Mutating a three-helix minibinder against a retroviral aspartyl protease

A tryptophan on a strand of the target, a retroviral aspartyl protease from a Chloroflexota bacterium, offered a broad aromatic surface to an 80-residue minibinder. The site ran from there past a histidine-bearing helix to a leucine-rich helix near the target's C-terminus. All structures and outcomes here came from a prediction model, and real binding may differ.

Target sequence: MGTFRITVEIGDQNAQNFQEVVALVDTGATFTKVPRPVLEALEVPADRTYTALLADGRRVPRELGWATIRLEGQQFPTPVAFGEEEEPTLLGAMALEHALLAVDPHGQRLMPVDALEMTNFDEKDLRLSLAETARRPL

Starting binder sequence: VDKLFRKIMEYYLKMAPKLDLKEAKEQEKYFLRFIFSFARFLKRHLGLGEDDEDYEEFVEEAVEFYRRFRRIRRKKERQQ

Backbone model:
Amino acid sequence: MGTFRITVEIGDQNAQNFQEVVALVDTGATFTKVPRPVLEALEVPADRTYTALLADGRRVPRELGWATIRLEGQQFPTPVAFGEEEEPTLLGAMALEHALLAVDPHGQRLMPVDALEMTNFDEKDLRLSLAETARRPL
Amino acid sequence: VDKLFRKIMEYYLKMAPKLDLKEAKEQEKYFLRFIFSFARFLKRHLGLGEDDEDYEEFVEEAVEFYRRFRRIRRKKERQQ
């Protein structure tokens, strides 16, 4: 599978200061991974750890926090994993899902996916939908 | 409930009063998409399912955060 690069902006937790980074799109990565110096310059705290599965099969602990991201004209908060200083920035599956973007099968770009209008979706609907999510096979 | 999840939900609630109605409706979509993406993360990577108390706690918190967000948005609708 080929990966490709895209420019995104990683921002602080108040969405006031952003740093432009070139990210590798990696749909196999759950979280967007950002080099530690970038996150530290934005004063993003580490909130927890998780076990990351690397491409070579190793399992390593990484810290996880959250930052704002600008991606294809959209801005939203997203979880970020702290990467080593020399590791590339990865744009992960959770950020792509949040932005309703998919990899174009014909090329090295992102494209929008359709979303249904959610009129009259209330708290009861959310509870039922989350219950269904828990029952579905992985 | 996961501290990271709460922090992101609190970000959305902090920003919501500052938005106009159109922006709030748009942010509501991002809010919901994040909740579902996080639910899939909990199931896929932590193995939490419908019978887990931690998953039920997540659901109750998500529903409460969404209720609070919707209250703010509905207030803006009444002002227009």

The binder's first helix lay against that tryptophan, the target's Trp66, and the nearby Pro77 and Pro79. Its second helix crossed the target's Glu97 and His98 and joined the third in covering the target's Phe121, Leu126 and Leu130. Each design added one mutation to the running best, initially the starting binder.

The first design put lysine in place of the binder's Tyr12, a first-helix residue that rested on the target's Pro77 and hydrogen-bonded to its His98. It ranked worse than the running best. Lysine still reached Pro77 but lost the hydrogen bond, and the binder's Tyr30 gave up contacts with the target's Gln74, Phe76 and His98. A flexible, charged chain probably supported this corner less well than a ring.

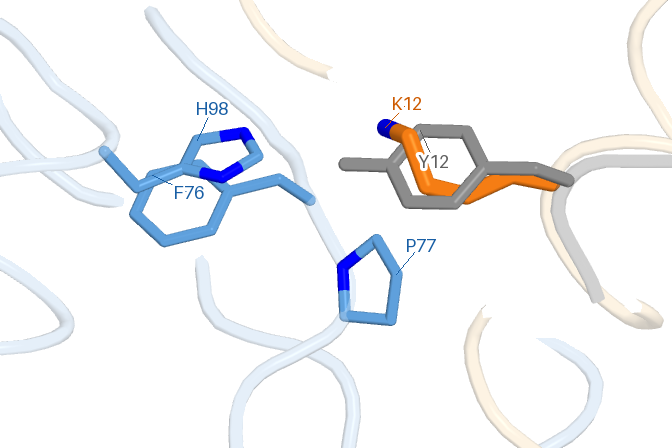
Lysine in place of binder Tyr12 near target Phe76, Pro77 and His98, with the old side chain gray, the new one orange and target residues blue. Only one of the repeated predictions is pictured each time, with dashes for its possible hydrogen bonds; only those that persist from model to model count as bonds in the text.

In the third helix, lysine was tried in place of the binder's Arg70, which touched the target's Asp122 and formed a salt bridge with its Glu123. Predicted binding was unchanged. Lysine instead hydrogen-bonded to the backbone of the target's Phe121, so one polar contact may have compensated for another.

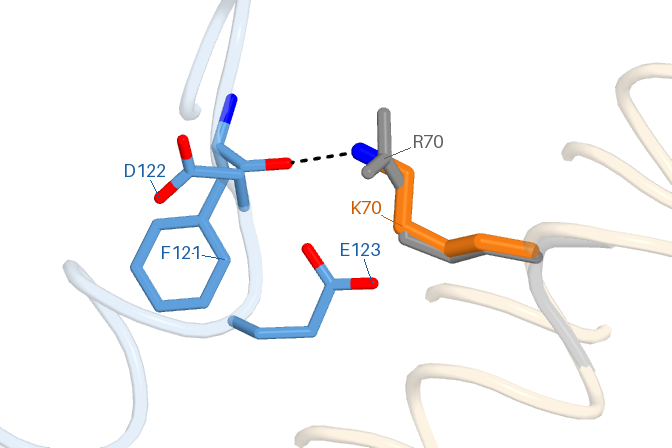
Lysine in place of binder Arg70, with target Phe121, Asp122 and Glu123.

Tyrosine went in place of the binder's Phe38, a second-helix residue that only grazed the target's Met94. The design ranked about level with the running best. Tyrosine brushed the target's Arg48 as well as Met94, but such glancing contacts apparently added little.

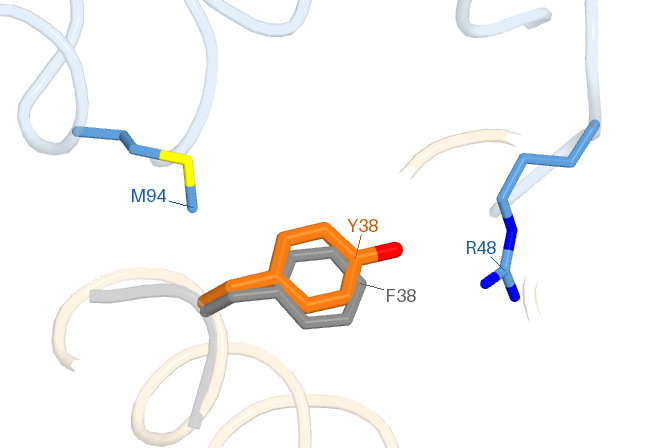
Tyrosine in place of binder Phe38, with target Arg48 and Met94.

Aspartate in place of the binder's Glu60 shortened a third-helix side chain that paired with the target's Arg127. This made no appreciable difference in silico. The salt bridge survived, perhaps because a long, flexible arginine can meet an acid of either length.

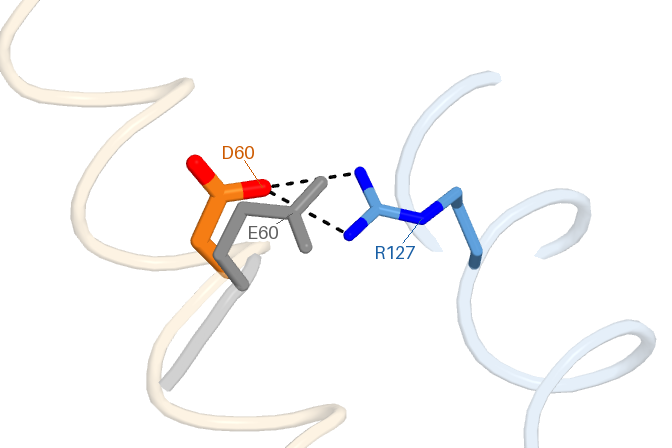
Aspartate in place of binder Glu60, with target Arg127.

Back in the first helix, threonine was put in place of the binder's Tyr11, whose ring lay against the target's Trp66, Thr68 and Pro77. The design underperformed in silico. Threonine kept only the contact with Trp66. Its short, branched side chain likely left uncovered a strand surface that the flat ring had spanned.

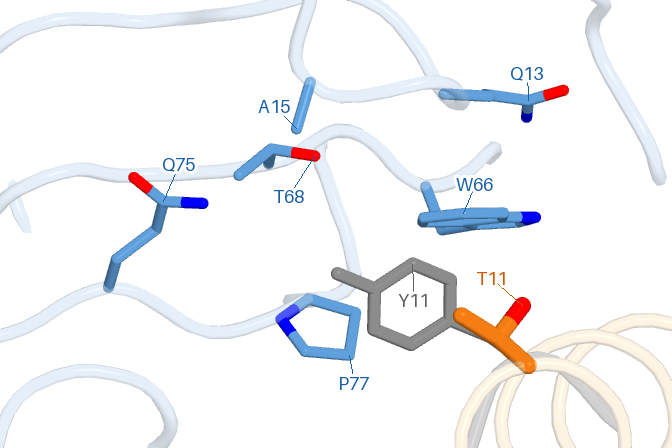
Threonine in place of binder Tyr11, with target residues including Trp66, Thr68 and Pro77.

One turn earlier, arginine went in place of the binder's Lys7, which leaned on the target's Asp47 and Trp66 and formed a salt bridge with the aspartate. The ranking hardly moved. Arginine kept the salt bridge without the packing, suggesting that either positive side chain could serve here.

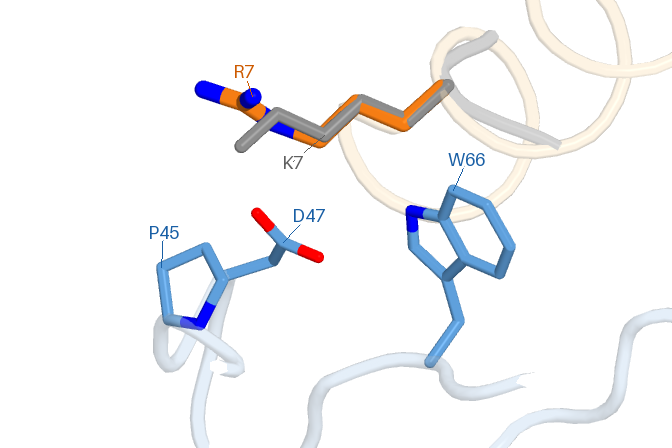
Arginine in place of binder Lys7, with target Pro45, Asp47 and Trp66.

Another design had leucine in place of the binder's Ile35, which sat in the second helix against the target's Leu126 and Leu130. Predicted binding stayed about the same. Leucine touched only Leu126, and the binder's Leu32 slipped off that residue. The patch seemed to tolerate a change of hydrophobic shape, possibly because the binder's Phe36 still covered both target leucines.

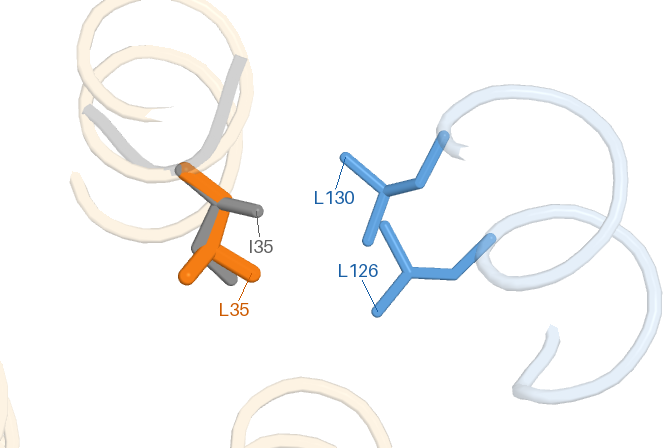
Leucine in place of binder Ile35, with target Leu126 and Leu130.

Earlier in that helix, leucine was tried in place of the binder's Glu28, which had only a faint contact with the target's Phe121. The design ranked neither better nor worse. Leucine found no lasting partner on the target, and contacts elsewhere were both gained and lost. A hydrophobic side chain presumably offers little unless it reaches a surface to bury.

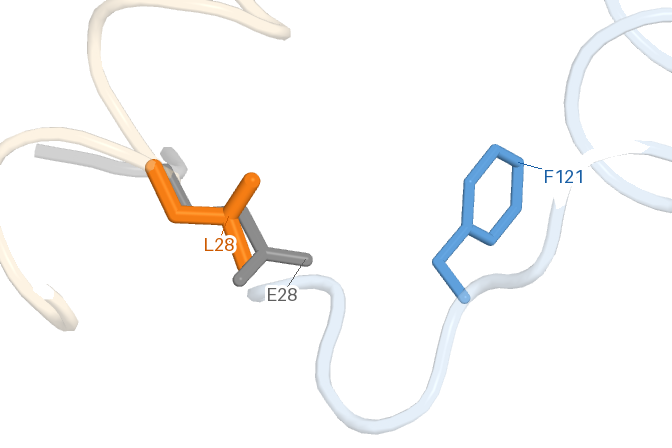
Leucine in place of binder Glu28, with target Phe121.

Tryptophan was then put in place of the binder's Tyr30. This second-helix tyrosine nestled among the target's Gln74, Phe76 and His98, with a hydrogen bond to Gln74 and a backbone hydrogen bond involving His98. Predicted binding was reduced. Tryptophan still touched Gln74 and His98 but lost both hydrogen bonds and the Phe76 contact. The larger ring system, lacking a hydroxyl, probably fitted this partly polar niche less well.

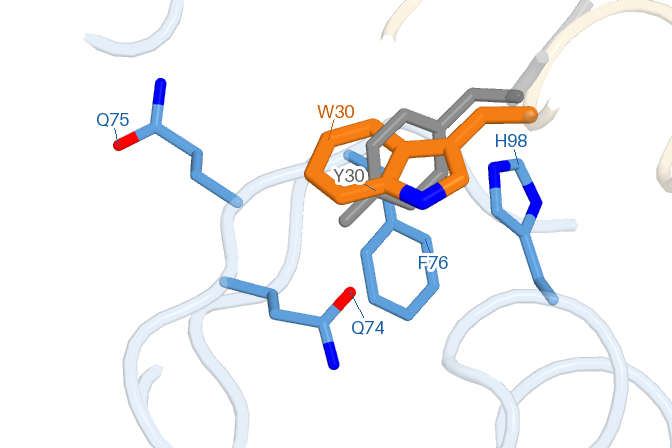
Tryptophan in place of binder Tyr30, with target Gln74, Gln75, Phe76 and His98.

Phenylalanine in place of the binder's Tyr12 removed the hydroxyl from the residue that met the target's Pro77 and His98. This design ranked on a par with the running best. The ring stayed on Pro77 while the hydrogen bond to His98 disappeared. Lysine had lost the same bond and ranked worse, so the aromatic ring appeared to matter more than the hydroxyl.

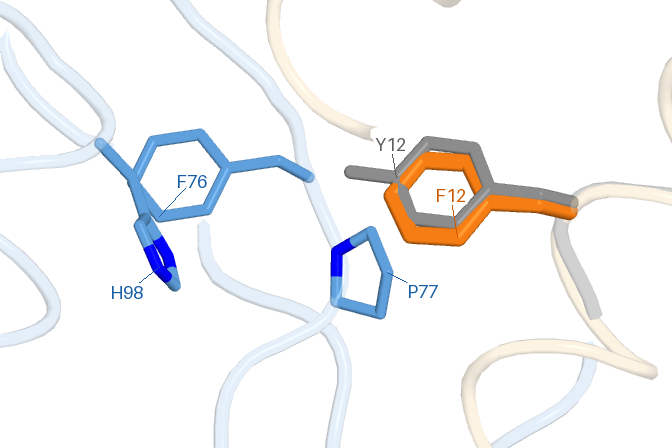
Phenylalanine in place of binder Tyr12, with target Phe76, Pro77 and His98.

Near the end of the second helix, tyrosine went in place of the binder's Arg44, which just skimmed the target's last residue, Leu138. There was no real change in predicted binding. Tyrosine settled more firmly against Leu138, but covering more of a chain end that may be mobile seemed to be worth little.

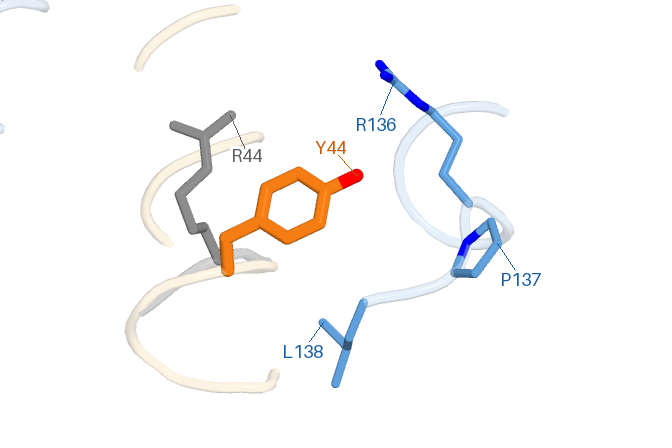
Tyrosine in place of binder Arg44, with target Arg136, Pro137 and Leu138.

In the third helix, tryptophan was tried in place of the binder's Tyr66, which lay along the target's Phe121, Asp122, Glu123 and Leu126 and hydrogen-bonded to the Phe121 backbone. The two designs performed alike in silico. Tryptophan kept all of this except the Asp122 contact. Its ring nitrogen can donate a hydrogen bond much as a hydroxyl does, which may explain the tolerance.

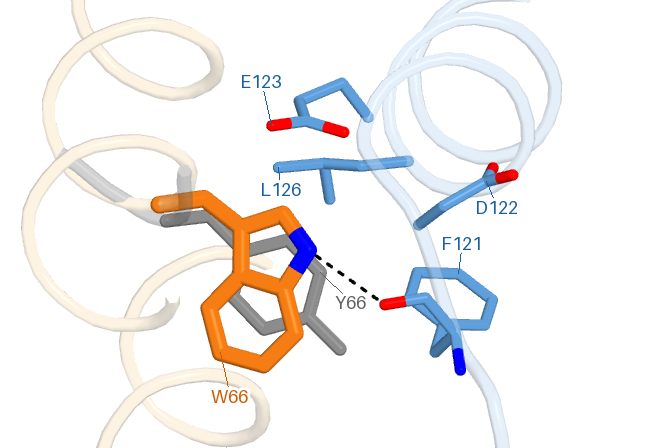
Tryptophan in place of binder Tyr66, with target Phe121, Asp122, Glu123 and Leu126.

Histidine was put in place of the binder's Lys43, a second-helix residue that touched the target's Ala134 and Leu138 and hydrogen-bonded to the backbone of its Thr133, Ala134 and Arg136. The design outperformed the running best in silico and took its place. Histidine kept the packing and the Arg136 bond but lost the other bonds, while the binder's His45 let go of the target's Thr30. These contacts did not explain the gain, though a compact ring may cost less to immobilize than a lysine.

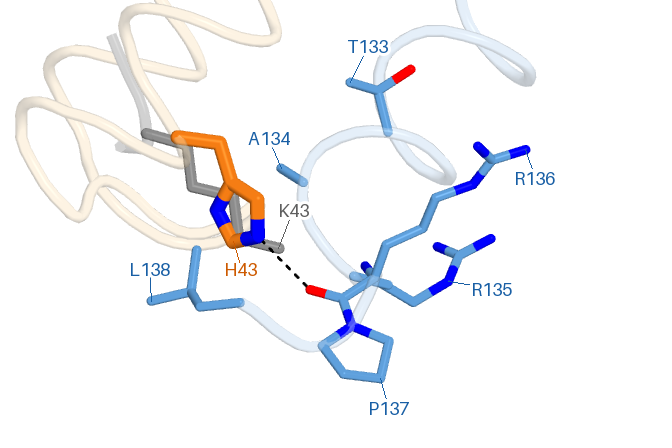
Histidine in place of binder Lys43, with the target's stretch from Thr133 to Leu138.

With His43 carried forward, leucine went in place of the binder's Ser37, which hydrogen-bonded to the target's Glu97 from the middle of the second helix. Predicted binding was improved, and this design became the running best. Leucine gave up that bond but fitted against the target's Met94, Glu97 and His98. The binder's Tyr12 lost its bond to His98, and its Phe41 left Met94. Filling space that serine had left open likely outweighed these losses, and leucine also suits a helix better.

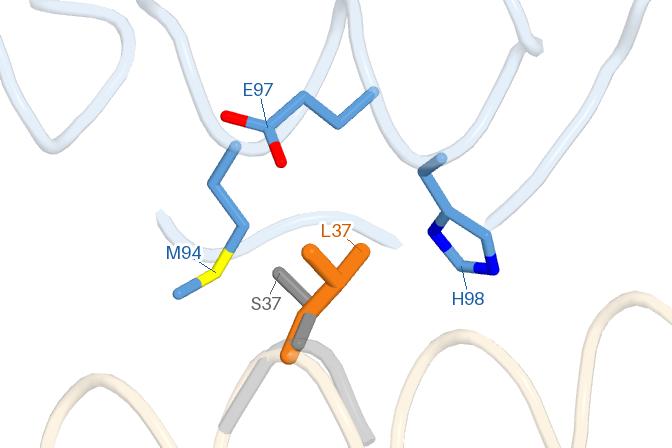
Leucine in place of binder Ser37, with target Met94, Glu97 and His98.

On the binder carrying His43 and Leu37, glutamate was tried in place of Gln79, which lay at the end of the third helix with no persistent target contact. The ranking stayed about where it was. Glutamate made no steady contact either, so the added charge was probably too remote to matter.

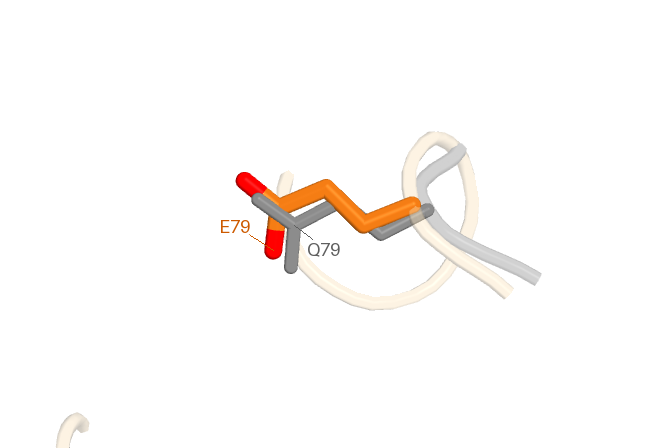
Glutamate in place of binder Gln79, with no target residue close enough to be drawn.

Glutamate in place of the binder's Arg40 reversed the charge of a second-helix residue that formed a salt bridge with the target's Glu97. Predicted binding was essentially unchanged. The new acid paired with the target's Arg136 instead. With partners of both signs within reach, this position apparently could accept either charge.

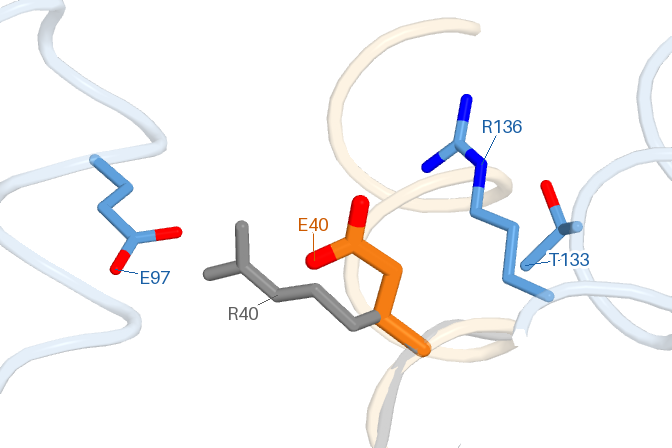
Glutamate in place of binder Arg40, with target Glu97, Thr133 and Arg136.

In the first helix, valine went in place of the binder's Ile8, which was tucked against the target's Trp66, Pro77 and Pro79. The design held level with the running best. Valine no longer reached Pro79, and the binder's Leu4 lost touch with Trp66. Valine's remaining hydrophobic contacts with Trp66 and Pro77 seemed sufficient.

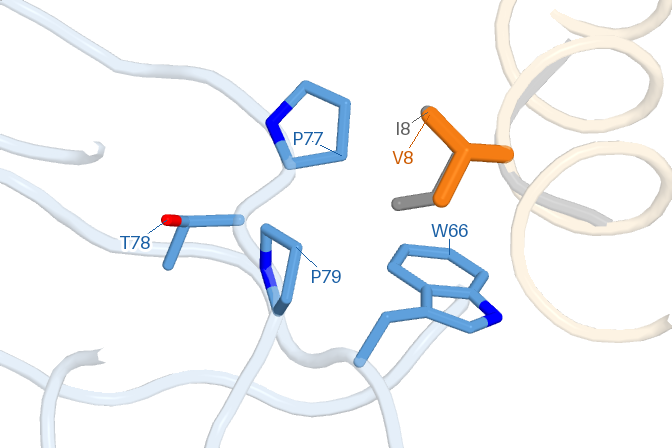
Valine in place of binder Ile8, with target Trp66, Pro77, Thr78 and Pro79.

Tyrosine was again put in place of the binder's Phe38, which in the current running best had no stable contact with the target. The design ranked about the same. This time the tyrosine hydrogen-bonded to the target's Arg48, but a bond at the edge of an interface competes with water, which may be why it brought no clear benefit.

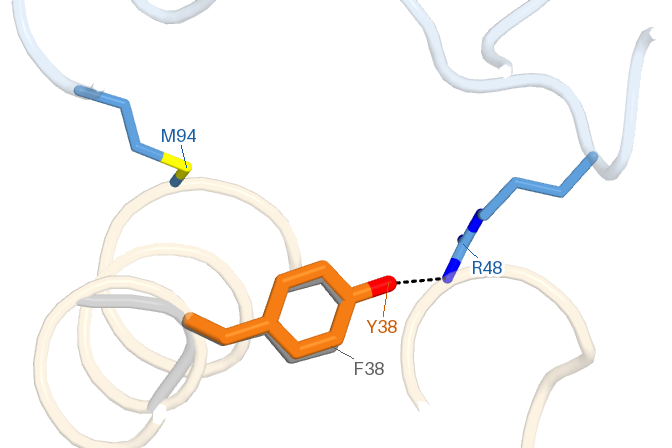
Tyrosine in place of binder Phe38 in the design carrying His43 and Leu37, with target Arg48 and Met94.

The best design overall therefore had histidine in place of Lys43 and leucine in place of Ser37, both in the binder's second helix. It ranked far better than the starting binder, and its interface was predicted with confidence.

Final binder sequence: VDKLFRKIMEYYLKMAPKLDLKEAKEQEKYFLRFIFLFARFLHRHLGLGEDDEDYEEFVEEAVEFYRRFRRIRRKKERQQ

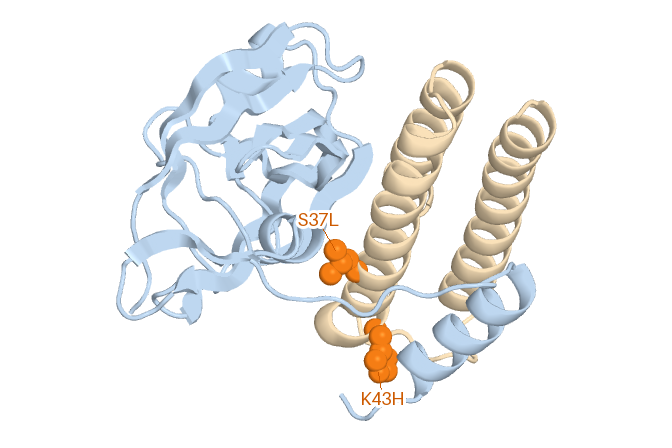
The final complex, with the target pale blue, the binder pale orange and the side chains that differ from the start as orange spheres.

The predictions favored a binder that covered the target's strands with aromatic and aliphatic side chains: tyrosine at binder position 11, tyrosine or phenylalanine at 12, and isoleucine or valine at 8. Around the target's His98, they favored tyrosine at binder position 30 and leucine over serine at 37. At the target's C-terminal tail, histidine was preferred to lysine at binder position 43. The target's Phe121, Leu126 and Leu130 were met by a hydrophobic cluster, with isoleucine or leucine at binder position 35 and tyrosine or tryptophan at 66. The binder's Leu4, Phe34, Phe36 and Tyr55 also carried the modelled interface, but were never varied.

The charged positions tested were more permissive, accepting lysine or arginine at binder positions 7 and 70, either acid at 60, and arginine or glutamate at 40. Extra contacts at the rim, from binder positions 38 and 44, brought no predicted gain. What the predictions disfavored was trading the ring at binder position 11 for a small side chain or the ring at 12 for a flexible, charged one, and enlarging the binder's Tyr30 to tryptophan.